# Design review: a nanobody against a Pseudomonadota protein-tyrosine-phosphatase

Target, protein-tyrosine-phosphatase from Pseudomonadota: MNTKPIKLLFLCTGNSCRSIIAEAITNHYSNEHYLAFSAGSAPIGNVHPKAIETLARHGIQCNAGRSKSWNEFESQSIDLVITVCDQAASESCPIFPGQPKKLHWSIPDPTKIEGSEIEINAAFEAVFNQLKLRIEQELLS

Starting nanobody, numbered sequentially along the chain: QLQLVESGGGLVQAGGSMRLSCAASRNGDFLYMGWHRQAPGKQRELVAKILFGFELFADSVKGRFTISRDNTKNTVYLQMNSLKVEDTAVYYCAAFDRDERQLYWGQGTQVTVSS

The predicted pose of the binder on its target:
Amino acid sequence: MNTKPIKLLFLCTGNSCRSIIAEAITNHYSNEHYLAFSAGSAPIGNVHPKAIETLARHGIQCNAGRSKSWNEFESQSIDLVITVCDQAASESCPIFPGQPKKLHWSIPDPTKIEGSEIEINAAFEAVFNQLKLRIEQELLS
Amino acid sequence: QLQLVESGGGLVQAGGSMRLSCAASRNGDFLYMGWHRQAPGKQRELVAKILFGFELFADSVKGRFTISRDNTKNTVYLQMNSLKVEDTAVYYCAAFDRDERQLYWGQGTQVTVSS
Repeated sequence: MNTKPIKLLFLCTGNSCRSIIAEAITNHYSNEHYLAFSAGSAPIGNVHPKAIETLARHGIQCNAGRSKSWNEFESQSIDLVITVCDQAASESCPIFPGQPKKLHWSIPDPTKIEGSEIEINAAFEAVFNQLKLRIEQELLS
Repeated sequence: QLQLVESGGGLVQAGGSMRLSCAASRNGDFLYMGWHRQAPGKQRELVAKILFGFELFADSVKGRFTISRDNTKNTVYLQMNSLKVEDTAVYYCAAFDRDERQLYWGQGTQVTVSS
């Protein structure tokens, strides 16, 4: 009987926003079917404050404390890798044990929006909604 | 367009078994195929699915139900054993087409478990 969760790794180059949000959404709604992590090829170091604020507006706790290199996951058994930005999809990621299955979701970078605080918050909200829809349709349904 | 054609279902006594099948009307790259159910007055819930060969089950059916997929026939099967009255529901086939990025549903088949 296979009762263990499917281990997911969300990848984005910086691991500060999109992959962090995806990890948090998945772990919040997974009903123990999935265990999600996130990483990047060039981690920025910190989780973006707007990612945390956006998750909080939806009642979702962000448990990631920092952005992480995907090299930290080289020894882990990952079942499914999901790239959430186009740059990460074109990068050479390390070989993970077990030859994980791969998906790609093209999610816009909300950190590239120039404008008012309201416009920036709306960009993060749109990214949250796009990620939540993808997770609901492709993972949770 | 993809159609999901369900078969099986009907009336069964508690403790009995039933097998549902669902065939896709065309070939496709299906990320998953599986089954949901909706009991009267309740929300639709996942029963089981196969995602990249990984089998996922609702806690309420673990150990009693099994799922299998025949990719050459684009068909998913749900074997339901040790059925309980609370398994009574409409059972819907579901499939997600990766190329279209589209979730498809069958029309549903009634399963009624009598005591």

All structures and outcomes here are computed rather than measured, with each effect judged by comparing predicted interfaces.

## 1. F54W

Binder F54, in CDR2, rests against target I6 and D79. Predicted affinity class for F54W: severely compromised. The candidate has no reliable placement on the target, perhaps because the indole is too large for this site. The starting design remains the running best.

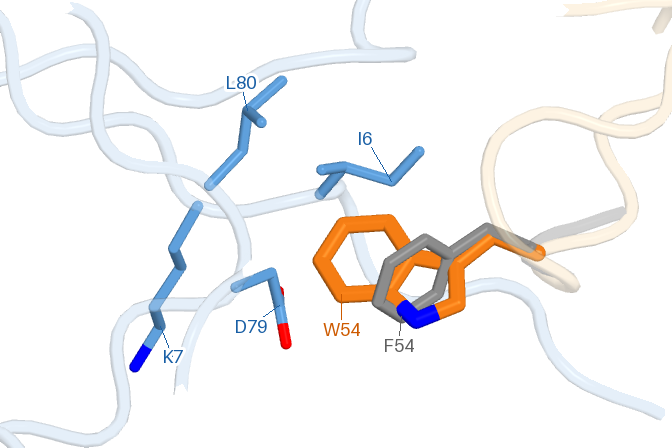
F54W overlaid on the earlier pose, with the old side chain gray, the new one orange and target I6, K7, D79 and L80 blue. Throughout, dashed lines are the polar contacts of just the one model drawn; the text follows the consensus of the predictions, so the two can differ.

## 2. R101E

Binder R101, in CDR3, lies against target R134, bringing two positive charges together. The predicted effect of R101E on the binder's hold: tighter. E101 forms a salt bridge with R134, and turning repulsion into attraction probably outweighs a lost contact between binder L51 and target Y34. R101E is carried forward.

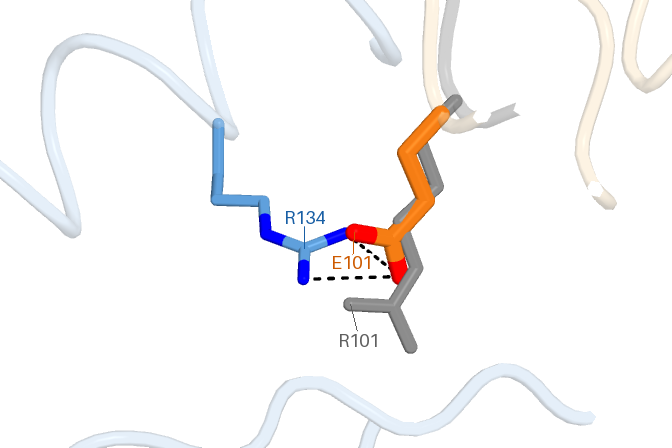
R101E beside target R134.

## 3. F52A

Binder F52, in CDR2, nestles against target strand residues L80, K101 and L103. The predicted call on F52A: it greatly reduces binding. No dependable complex emerges, likely because a methyl group cannot cover this largely nonpolar patch. F52 stays.

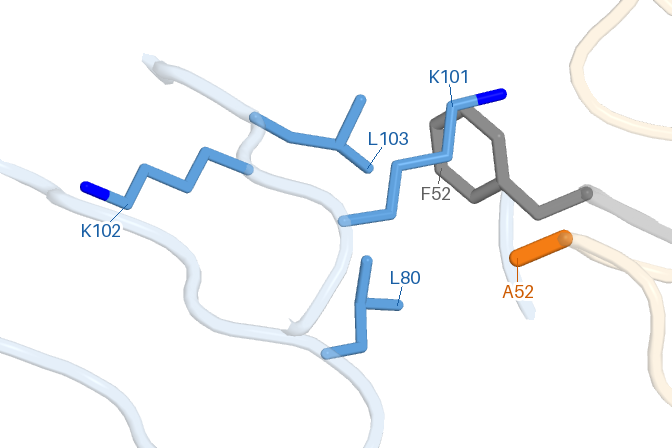
F52A with target L80, K101, K102 and L103.

## 4. R98Q

Binder R98, in CDR3, only grazes target K102 and L103. With R98Q in place, predicted binding falls. Q98 still brushes target L103, and binder L51 regains target Y34. These small shifts do not explain the loss, and R98 is kept.

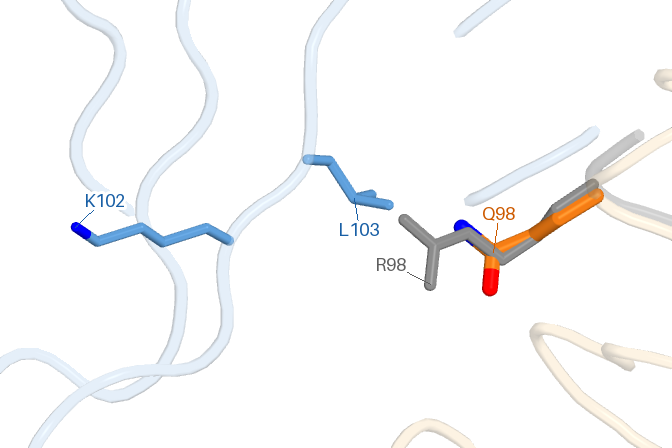
R98Q near target K102 and L103.

## 5. R98W

This candidate puts tryptophan in place of binder R98, at the edge of target K102 and L103. In silico, R98W looks like a major downgrade. Its binding geometry is uncertain. A rigid ring may fit poorly, though the glutamine result suggests that losing arginine is itself costly. The running best stands.

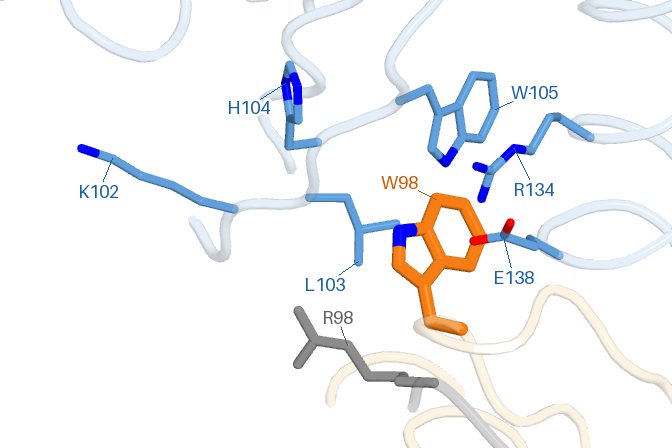
R98W overlaid on the earlier pose, near target K102, L103, H104, W105, R134 and E138.

## 6. F54H

Histidine replaces binder F54, which contacts target I6 and D79. The modelled interface after F54H is plausibly far less stable. H54 keeps both neighbors, and binder L51 regains target Y34. The likely cost is chemical, since a smaller, polar ring is a poorer partner for isoleucine. F54 is retained.

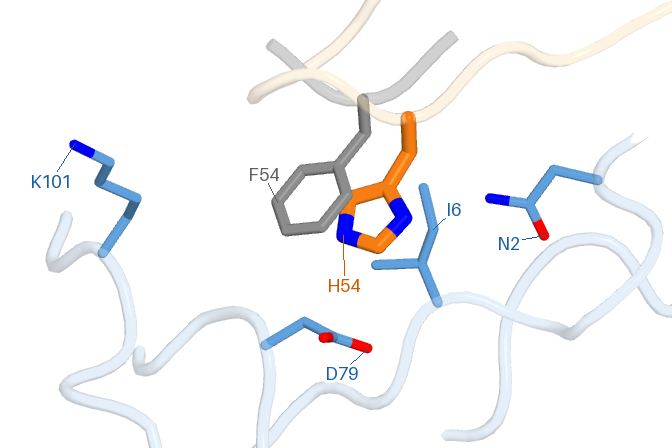
F54H with target N2, I6, D79 and K101.

## 7. F54Y

This substitution adds a hydroxyl to binder F54, beside target I6 and D79. Predicted affinity class for F54Y: compromised. Y54 preserves both contacts and adds a hydrogen bond to D79, which may not repay the cost of stripping water from the polar groups. The substitution is dropped.

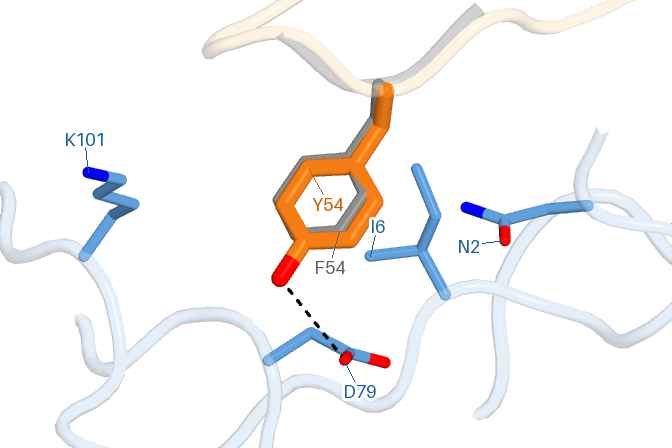
F54Y with target N2, I6, D79 and K101.

## 8. F52Q

Glutamine replaces binder F52 against target L80, K101 and L103. The expected effect on the binder's hold: much looser. The prediction settles on no clear arrangement, and a polar amide is probably a poor match for the two leucines. The running best is unchanged.

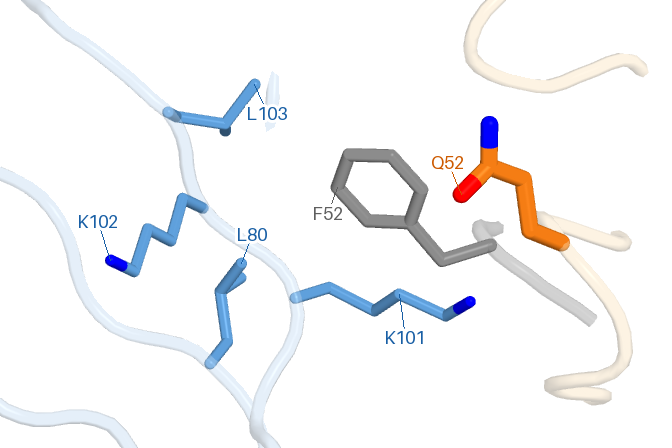
F52Q overlaid on the earlier pose, with target L80, K101, K102 and L103.

## 9. F52G

F52G removes the binder side chain that meets target L80, K101 and L103. The predicted call: it sharply reduces binding. The candidate cannot be placed reliably. Lost nonpolar contact is the likely cause, possibly compounded by a more flexible CDR2, and F52 remains.

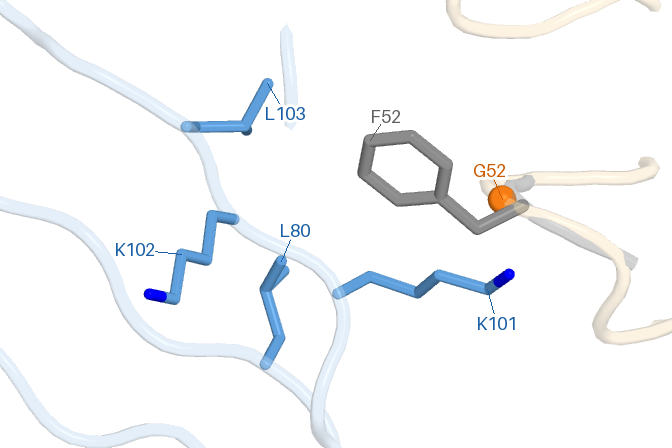
F52G overlaid on the earlier pose, with target L80, K101, K102 and L103.

## 10. K49I

Binder K49, in CDR2, hydrogen-bonds to the backbone of target L139 and S141 and leans on S141. With K49I in place, computed binding falls steeply. No trustworthy pose results, plausibly because the isoleucine side chain cannot donate the hydrogen bonds that secure this end of the target chain. K49 is kept.

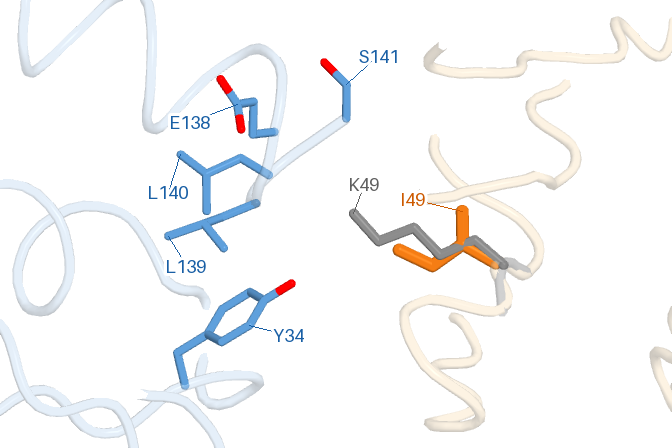
K49I overlaid on the earlier pose, near target Y34, E138, L139, L140 and S141.

## 11. F52K

Lysine replaces binder F52 amid target L80, K101 and L103. Checked in silico, F52K looks like a large downgrade. The complex is poorly defined. Lysine lacks the ring's flat nonpolar face, and its charge may also repel target K101. The candidate is set aside.

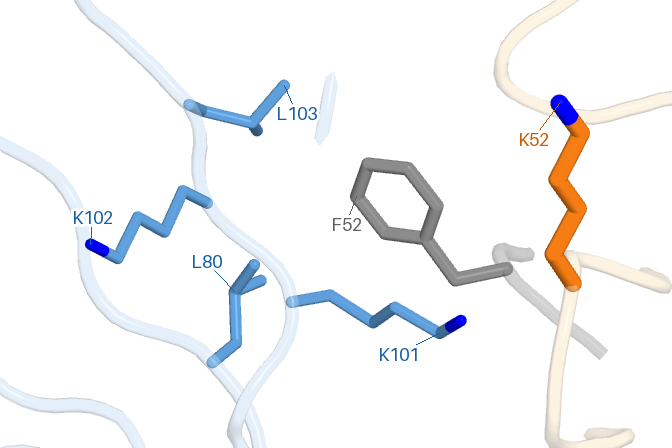
F52K overlaid on the earlier pose, with target L80, K101, K102 and L103.

## 12. Y32N

Binder Y32, in CDR1, hydrogen-bonds to the backbone of target Q137 and lies along Q137, E138 and S141. The modelled interface after Y32N is plausibly less stable. N32 bonds to the target E138 backbone instead and loses the ring's packing. That loss seems to outweigh new contacts from binder L51, L56 and L103 to target Y34, H33 and S141, respectively. The running best holds.

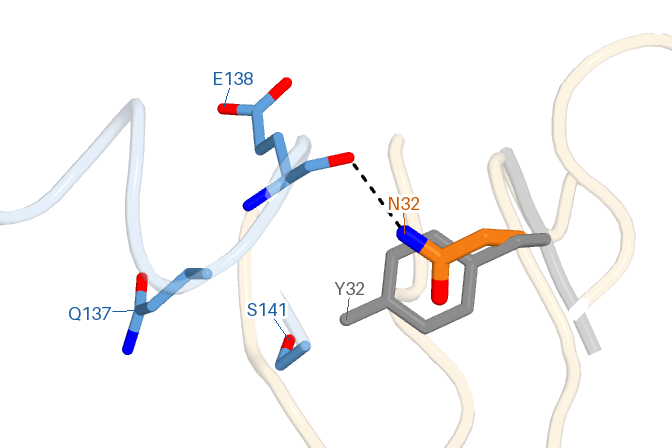
Y32N with target Q137, E138 and S141.

## 13. L103S

Binder L103, in CDR3, makes only glancing contact with target S141. Predicted affinity class for L103S: severely compromised. No credible binding mode appears, which so slight a contact does not explain. The leucine may help support the shape of CDR3, and it is retained.

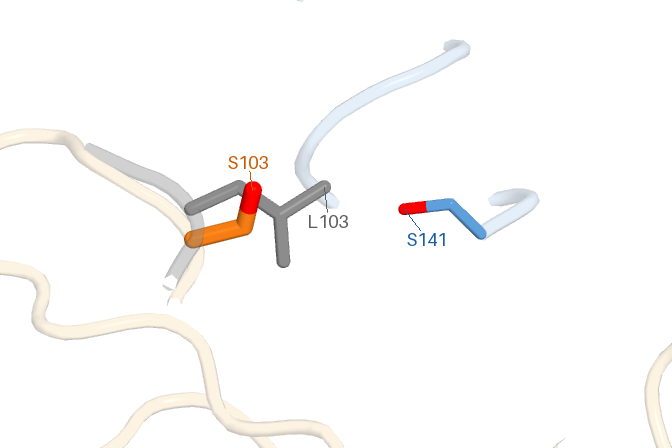
Binder L103S beside target S141.

## 14. Y32H

Histidine replaces binder Y32, which bonds to the target Q137 backbone and touches Q137, E138 and S141. The predicted effect on the binder's hold: tighter. H32 keeps the hydrogen bond and the packing against E138 and S141. Binder L51 now reaches target L139, and binder L103 settles against target Q137 and S141. A compact ring may let these neighbors approach while preserving packing that asparagine loses. Y32H joins R101E in the running best.

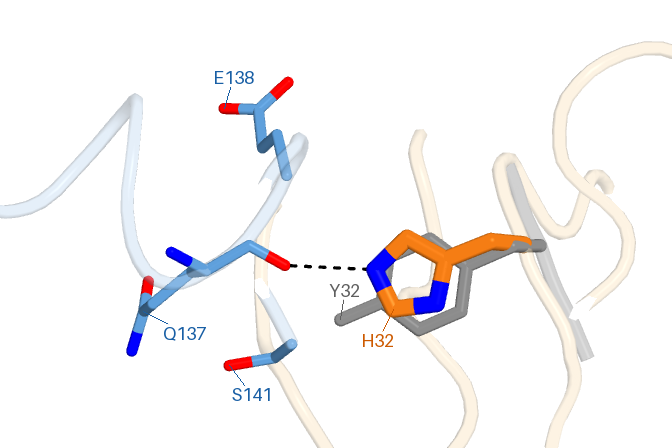
Y32H with target Q137, E138 and S141.

## 15. F96Y

Binder F96, in CDR3, sits against target helix residues Q137 and E138. The predicted call on F96Y: it does essentially nothing to binding. Y96 keeps both contacts and adds a hydrogen bond to E138, while binder L51 trades target L139 for Y34. The new bond may merely replace bonds to water. F96 stays.

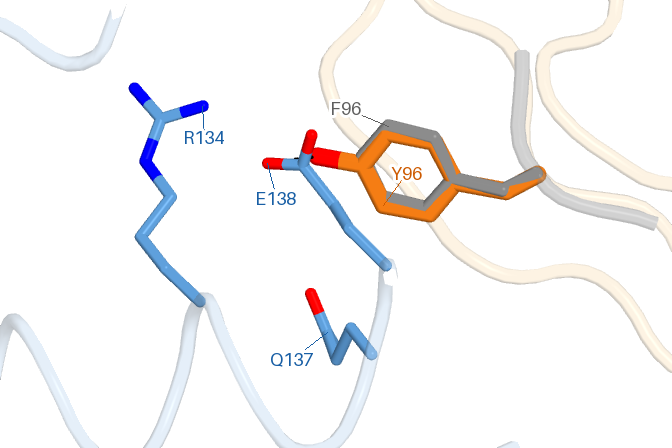
F96Y with target R134, Q137 and E138.

## 16. G53D

Binder G53, in CDR2, has no consistent contact with the target. With G53D in place, predicted binding rises. D53 only skims target K101, but binder F54 gains contact with that lysine, while binder L56 loses target Y34. Charge attraction or a shift in the loop may be responsible, although no salt bridge is seen. G53D is carried forward.

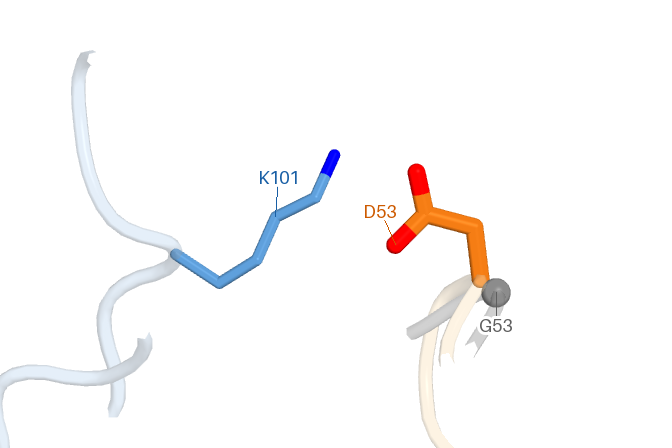
G53D beside target K101.

## The overall best design

The best design combines Y32H, G53D and R101E. It is predicted to bind far better than the start, with a confidently modelled interface.

Final sequence: QLQLVESGGGLVQAGGSMRLSCAASRNGDFLHMGWHRQAPGKQRELVAKILFDFELFADSVKGRFTISRDNTKNTVYLQMNSLKVEDTAVYYCAAFDRDEEQLYWGQGTQVTVSS

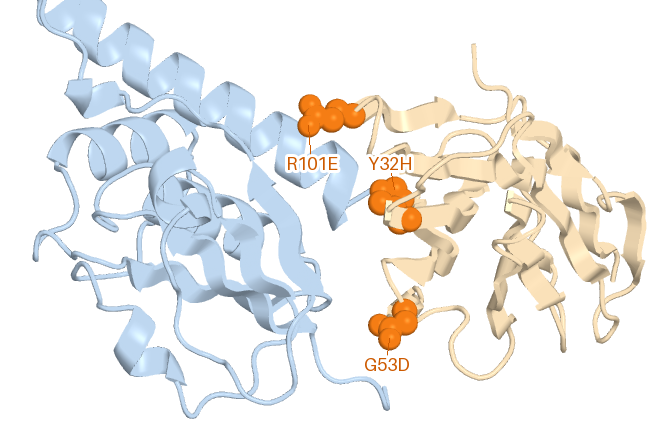
The final complex, with the target pale blue, the binder pale orange and the side chains that differ from the start as orange spheres.

## What this target wants from a binder

The predictions favor phenylalanine at binder positions 52 and 54, the first against target L80, K101 and L103, the second against target I6, D79 and K101. Every replacement tried at either position fares worse. Between them, aspartate is preferred to glycine near target K101.

Along the target's last helix and chain end, the predictions favor binder K49 for backbone hydrogen bonds, a compact hydrogen-bonding ring at binder position 32, and an acidic side chain at binder position 101 opposite target R134. Binder position 96 accepts phenylalanine or tyrosine about equally.

The predictions argue against placing a positive charge beside target R134, and against trading ring packing for polarity. An extra hydrogen bond need not help, as F54Y and F96Y show. Binder R98 and L103 are also best kept, since the replacements tried lower predicted binding even where direct contact is slight.